Side-chain replacements in a minibinder against a Ceratobasidiaceae RNase H domain protein

The target is an RNase H type-1 domain-containing protein from Ceratobasidiaceae.

Target sequence: MVVTRSQARAAREAELKSNPQLVGRSTSSQPLRPQVPERPRESTLCWVDASSTRIAILIGQDYLTFTLKKGWQTKKRDINWAETVAFELLAHVLSSRGQVGVVKVSSDSHTALRAVAGSKVRVREIIESTQRLNVVVKGSGFTLKGVKVPTKGNMADPFTRGKRVDGYQRMADAIVVPEALAPFVVVE

Starting binder sequence: GLSPKGRELLRQLFAQLRRAQRALNRALAVTGSDEEVERAEARFDRAHERLTRVFKANVDALDQ

Folding the sequences together gives this model.
């Protein structure tokens, strides 16, 4: 496989940005510094789901649910929109926690998974949700990668139906619903 | 609800999945090797599938 000069330059520039030690050269001798443990990089496990009445997001065994306000649903703003908004709300929480790295997010919605992955979607409200999501992610240190799961295998599903699940606790995070979503959702 | 054995198994599978996710993040951050990233992704996918399957098998207990 032959790599073009443009591809080689881009790869080198990305490597230099991610590894600044390659930019400078120094031959000074220094004593071995004690290795200070870095904060553990959290590999966070996430799930999202929506029903006609609730949106649920899970980070590990921490959950948060949002009531979908009466009248939220229209022909265009439907369950597919709510499933996409679940990703948007999750991204706000991850951002506020300072999450970094690749985060795998489980969803049972083909439409939301495609939309978040950047596939063409025709519904304006879903496009707008993904645009807002992308702004949050672009200003953060994490990326989202969706994983398709069946509905009964989605750990977020019982929470969209108001069920209690042993071993799960409500998030302590103080989350403000973004203005664009305030007409439609309320934090529970 | 979930039995004590079911809760413990799910806890162990969560831990395995978290470790796989951390390994994937490390492979993406420090290596240019496509093979190492692919291996870490496969490990994550297997751990995720097992957790999903075990949860699905136990979800009906939450409705009882």
């Amino acid at each position: 496989m032959v790599v073009t000069r443009s591809q080689a330059r881009a790869a080198r520039e990305a490597e230099l940005k991610s590894n600044p030690q390659l930019v400078g050269r120094s031959t000074s001798s220094q004593p071995l510094r004690p290795q200070v443990p870095e904060r553990p990089r959290e590999s966070t496990l996430c799930w999202v789901d929506a029903s006609s009445t609730r949106i649920a997001i899970l980070i590990g065994q921490d959950y948060l649910t949002f009531t979908l306000k009466k009248g939220w649903q229209t022909k265009k703003r439907d369950i597919n929109w709510a499933e996409t908004v679940a990703f948007e709300l999750l991204a706000h929480v991850l951002s506020s926690r300072g999450q970094v790295g690749v985060v795998k997010v489980s969803s049972d919605s083909h439409t939301a998974l495609r939309a978040v992955a950047g596939s063409k979607v025709r519904v304006r409200e879903i496009i707008e949700s993904t645009q807002r999501l992308n702004v949050v992610v672009k200003g953060s240190g994490f990326t989202l990668k969706g994983v398709k799961v069946p509905t009964k295998g989605n750990m977020a599903d019982p929470f969209t139906r108001g069920k209690r699940v042993d071993g799960y606790q409500r998030m302590a995070d103080a989350i403000v619903v973004p203005e664009a979503l305030a007409p439609f959702v309320v934090v529970e | 609800g979930l039995s004590p054995k079911g809760r413990e198994l799910l806890r162990q599978l969560f831990a395995q999945l978290r470790r796989a996710q951390r390994a994937l993040n490390r492979a993406l951050a420090v290596t240019g090797s496509d093979e190492e990233v692919e291996r870490a992704e496969a490990r994550f996918d297997r751990a995720h599938e097992r957790l999903t399957r075990v949860f699905k098998a136990n979800v009906d207990a939450l409705d009882q």

All structures and effects on binding are computed, and none has been tested by experiment.

1. Changing the binder's phenylalanine 55 to isoleucine greatly reduces predicted binding. In the starting design, this ring on the second helix lies against the target's Gly153, Asn154, Met155 and Pro158, whereas the candidate cannot be placed reliably. Isoleucine is also hydrophobic, which suggests that the patch needs the reach and flat face of the ring. The starting sequence remains the working design.

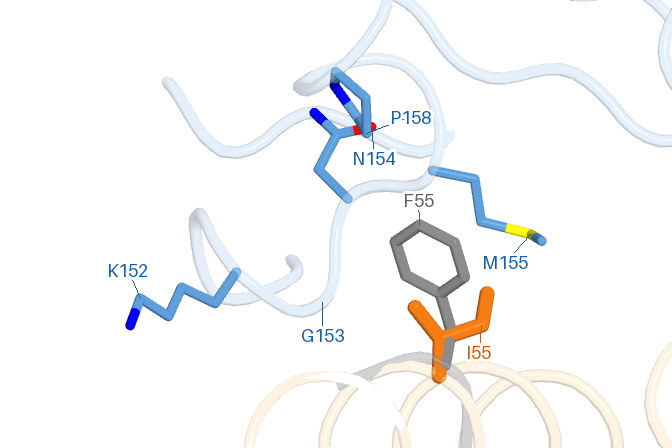
Phenylalanine 55 to isoleucine, with the old side chain gray, the new one orange, and target residues including Met155 and Pro158 blue. Here and below, any dashes link polar atoms that lie close in one sampled model; the text counts only contacts that most of the models share.

2. A candidate combining arginine 18 to tyrosine, glutamine 21 to glutamate and phenylalanine 55 to leucine is predicted to bind much more weakly. Binder Arg18 and Gln21 originally touch target Leu45, and Gln21 hydrogen-bonds to the backbone of target Val102. No convincing complex forms. Losing either the ring or glutamine's hydrogen-bond donor could be responsible.

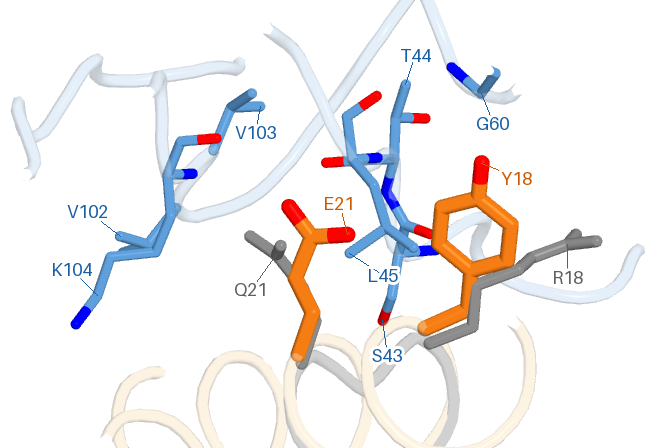
Glutamine 21 to glutamate and arginine 18 to tyrosine, near target Ser43, Leu45 and Val102.

3. With leucine 17 to glutamine, glutamine 21 to asparagine and asparagine 58 to tyrosine, predicted binding is greatly improved. The binder repositions, and its residue 17 exchanges nonpolar contact with target Leu45 for a hydrogen bond to target Tyr168. The shorter amide at 21 bonds to the target backbone at Leu45 instead of Val102, while binder Tyr58 grazes target Val165 and Asp166. Better-matched polar groups may explain the gain, although no replacement can be credited alone. All three enter the working design.

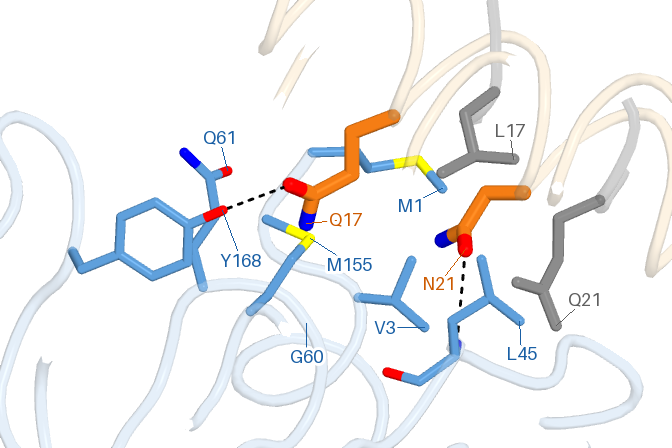
Glutamine 21 to asparagine and leucine 17 to glutamine, with target Leu45, Gln61 and Tyr168.

4. The replacement of threonine 31 by asparagine is computed to be strongly unfavorable. This binder loop residue has no persistent target partner, so contacts do not explain why the candidate lacks a dependable placement. An effect on the turn between the helices is possible.

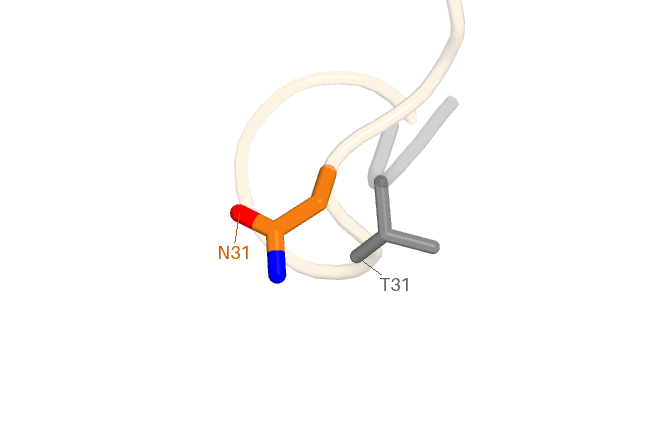
Threonine 31 to asparagine, with no target residue close enough to draw.

5. Arginine 18 to alanine, asparagine 21 to phenylalanine and leucine 51 to phenylalanine together reduce predicted binding sharply. Binder Arg18 has no lasting contact in the working design, but Asn21 bonds to the backbone of target Leu45, and binder Leu51 rests against target Trp47 and Met155. Phenylalanine cannot supply that hydrogen bond and may crowd either site, though the new complex is too uncertain to show this.

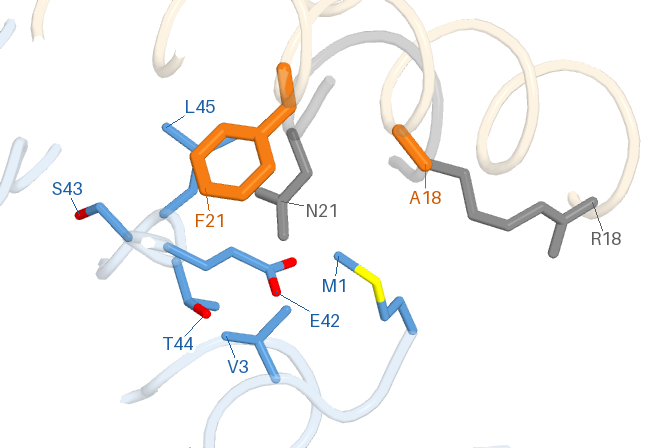
Asparagine 21 to phenylalanine and arginine 18 to alanine, beside target Glu42 through Leu45.

6. The candidate carrying asparagine 21 to glutamine, asparagine 25 to glutamine and phenylalanine 55 to histidine is predicted to bind far more weakly. The two binder asparagines hydrogen-bond to the target backbone, at Leu45 and Ser43 respectively. Longer amides may misalign these bonds, and histidine brings polarity to a largely nonpolar patch. No trustworthy structure emerges to separate these possibilities.

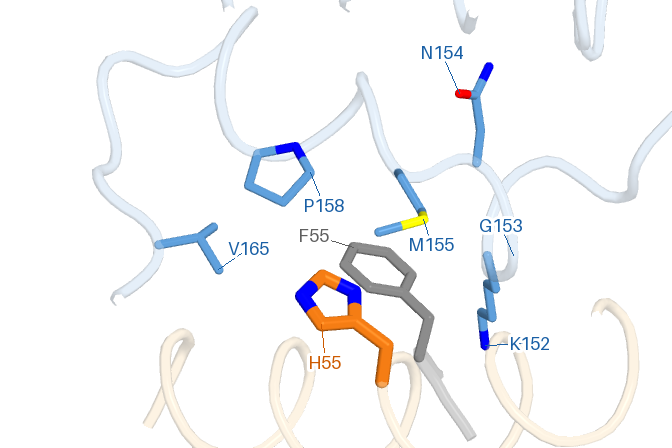
Phenylalanine 55 to histidine, near target Met155, Pro158 and Val165.

7. Predicted binding is greatly reduced by leucine 10 to arginine, phenylalanine 55 to histidine and aspartate 63 to glutamate. In a rearranged complex, binder His55 keeps only target Met155 among the phenylalanine's partners. Binder residue 10 loses target Asp166, and residue 63 trades its salt bridge with target Lys163 for a glancing contact with target Arg161. The smaller, polar ring appears to cover its patch poorly, but the other losses may also count.

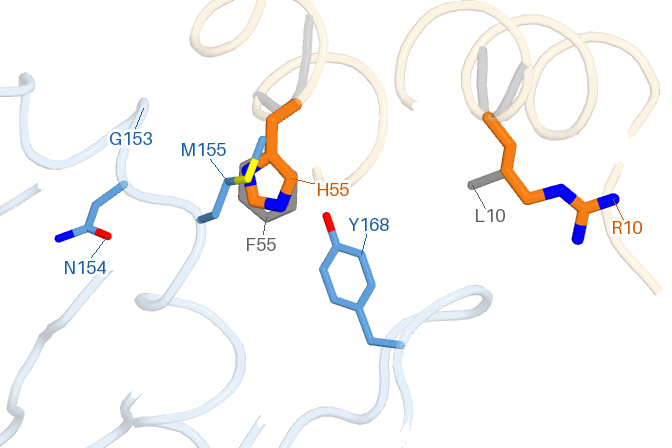
Phenylalanine 55 to histidine and leucine 10 to arginine, with target Gly153, Met155 and Tyr168.

8. Combining asparagine 25 to valine, phenylalanine 55 to leucine and aspartate 63 to alanine is computed to be highly unfavorable. The binder gives up the amide that bonds to target Ser43, the ring that covers target Met155 and Pro158, and the charge that pairs with target Lys163. Aliphatic side chains apparently cannot compensate, and the binding arrangement becomes uncertain.

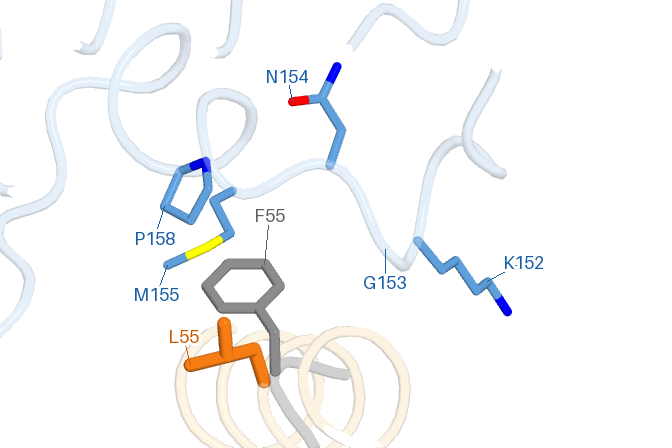
Phenylalanine 55 to leucine, beside target Gly153, Asn154, Met155 and Pro158.

9. Changing glutamate 41 to tryptophan gives a candidate predicted to bind more weakly. A salt bridge with target Lys104 gives way to contacts with target Arg5 and Lys145. The binder also moves, losing hydrogen bonds from its Gln17, Asn21 and Asn25, so the charge pair may help hold the wider interface in register.

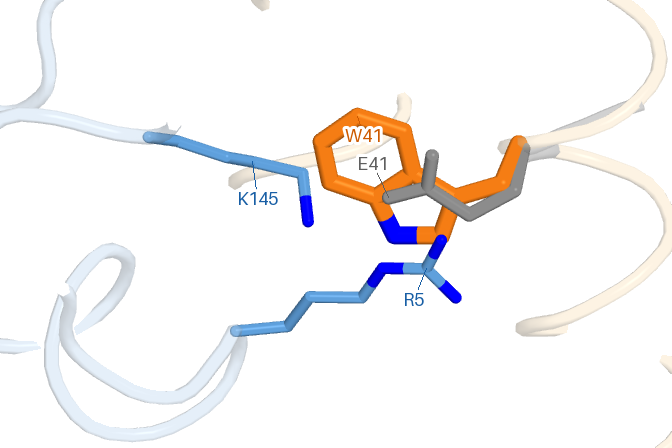
Glutamate 41 to tryptophan, with target Arg5 and Lys145.

10. For phenylalanine 44 to asparagine, leucine 51 to tryptophan and phenylalanine 55 to lysine, predicted binding is severely reduced. In the working design, Phe44 covers target Leu45 and Lys104, while binder Leu51 and Phe55 both meet target Met155. The candidate finds no well-defined position, plausibly because this hydrophobic face receives polar residues at its ends and extra bulk between them.

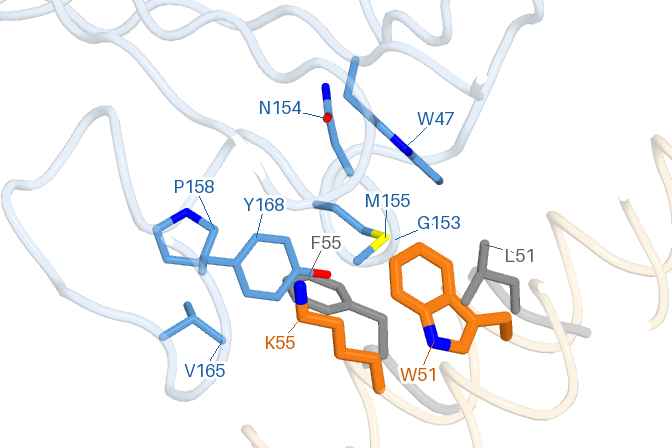
Phenylalanine 55 to lysine and leucine 51 to tryptophan, near target Trp47, Met155 and Pro158.

11. With histidine 48 changed to lysine, the binder is predicted to bind more tightly. Lysine retains the contact with target Trp47 and the hydrogen bond to target Ser106, while releasing target Leu45. Its slender, flexible chain may lie along the indole more comfortably while presenting a hydrogen-bond donor. Elsewhere, binder Leu13 meets target Tyr168 as binder Gln17 loses its bond to that residue. Lys48 joins the working design.

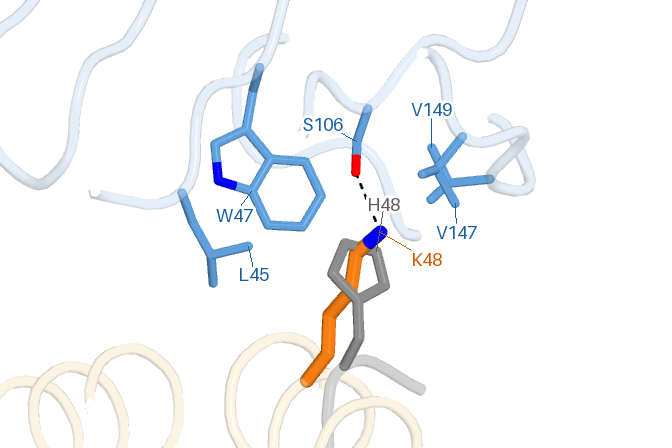
Histidine 48 to lysine, among target Leu45, Trp47 and Ser106.

12. Leucine 28 to asparagine, glutamate 41 to tryptophan and threonine 52 to methionine are jointly computed to be unfavorable. Binder residue 28 swaps nonpolar contact with target Val102 for a hydrogen bond to target Ser43. Binder Trp41 leans on target Lys104 without pairing with its charge. Methionine keeps target Trp47 and reaches the target's Val149 and Gly153, but leaves its Met155. The new contacts seem not to repay those lost.

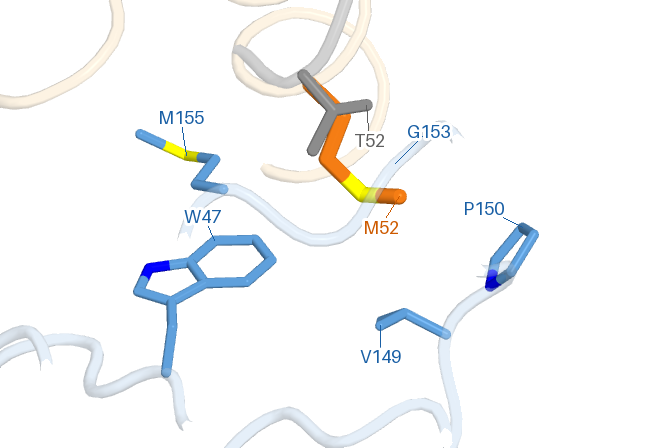
Threonine 52 to methionine, with target Trp47, Val149, Gly153 and Met155.

13. A candidate with glutamine 17 to lysine, lysine 48 to glutamate and aspartate 63 to glycine is predicted to bind much more weakly. Binder Gln17 only brushes the target beforehand, so likelier causes are the charge reversal beside target Trp47 and Ser106 and the lost salt bridge to target Lys163. Glycine may also loosen the helix end. No reliable complex is available to distinguish these effects.

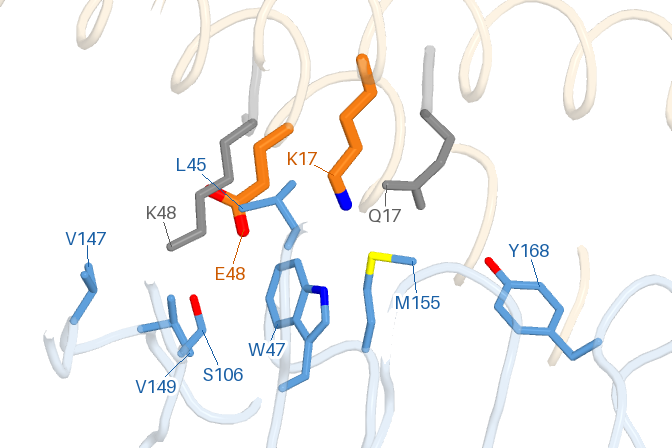
Lysine 48 to glutamate and glutamine 17 to lysine, near target Trp47, Ser106 and Tyr168.

14. Changing asparagine 25 to arginine leaves predicted binding essentially unchanged. The asparagine's contacts with target Glu42 and Ser43 disappear, as does the bond from binder Asn21 to target Leu45, and arginine finds no regular partner. New hydrogen bonds from binder Gln17 to target Gln61 and from binder Arg18 to the backbone of target Glu38 may compensate. The working design keeps Asn25.

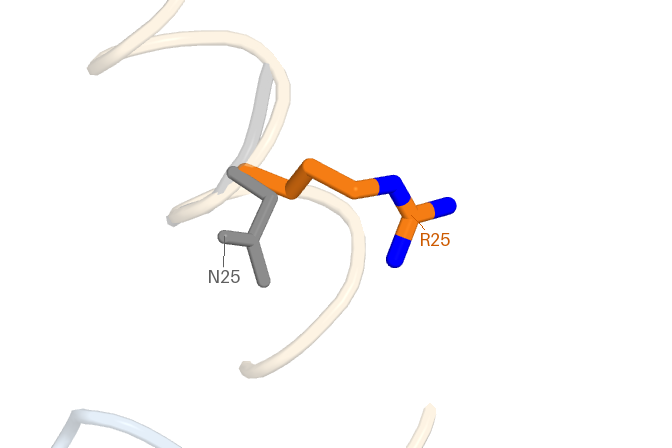
Asparagine 25 to arginine, with no target residue near enough to appear.

15. The change of lysine 48 to tyrosine is computed to be strongly unfavorable. Tyrosine keeps the contacts with target Trp47 and Ser106, adds a hydrogen bond to that tryptophan and reaches target Val149. However, the binder is displaced, breaking the bond from its Asn21 to target Leu45 and the salt bridge from its Glu41 to target Lys104. Accommodating the large ring seems to cost more elsewhere than it gains locally.

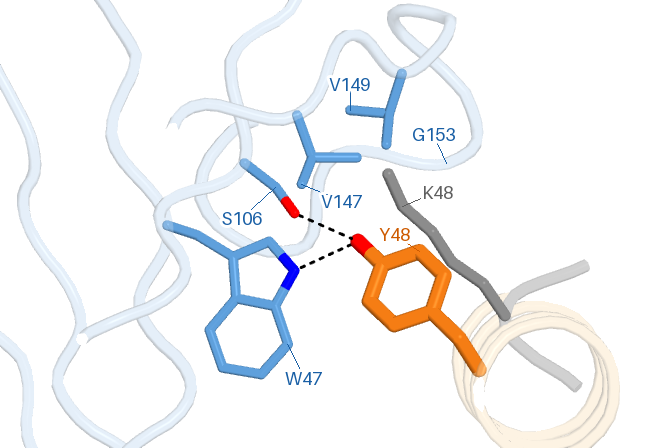
Lysine 48 to tyrosine, with target Trp47, Ser106 and Val149.

The best design overall is candidate 11, which is predicted to bind much more tightly than the start. It carries leucine 17 to glutamine, glutamine 21 to asparagine, histidine 48 to lysine and asparagine 58 to tyrosine.

Final binder sequence: GLSPKGRELLRQLFAQQRRANRALNRALAVTGSDEEVERAEARFDRAKERLTRVFKAYVDALDQ

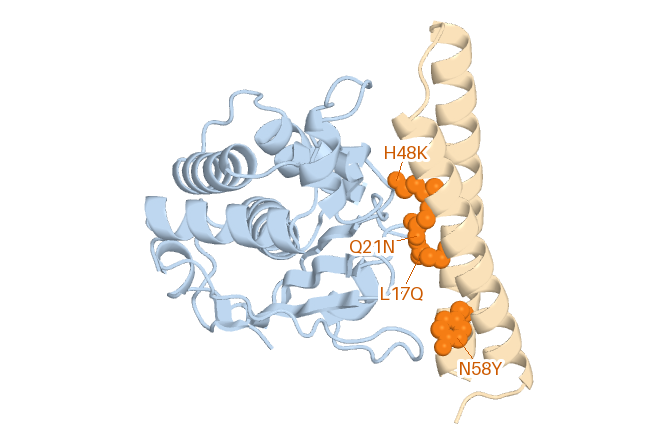
The final complex, with the target pale blue, the binder pale orange and side chains that differ from the start as orange spheres.

Against this target, the predictions favor a hydrophobic face on the binder's second helix, with Phe44 against target Leu45 and with binder Leu51 and Phe55 around target Met155. Acidic residues flank this face, binder Glu41 and Asp63 pairing with target Lys104 and Lys163 respectively. At binder position 48, lysine suits target Trp47 and Ser106 best among the residues tried. Binder Gln17, Asn21 and Tyr58 are favored as a group, with the short amide at 21 and the tyrosine bonding to the target backbone at Leu45 and Asp166. Binder position 25 tolerates arginine as well as asparagine.

The predictions disfavor every candidate lacking binder Phe55, although only isoleucine is tried there alone. They also argue against asparagine at binder loop position 31, and against large aromatics at 41 and 48, whose new local contacts come with the loss of polar bonds elsewhere in the interface.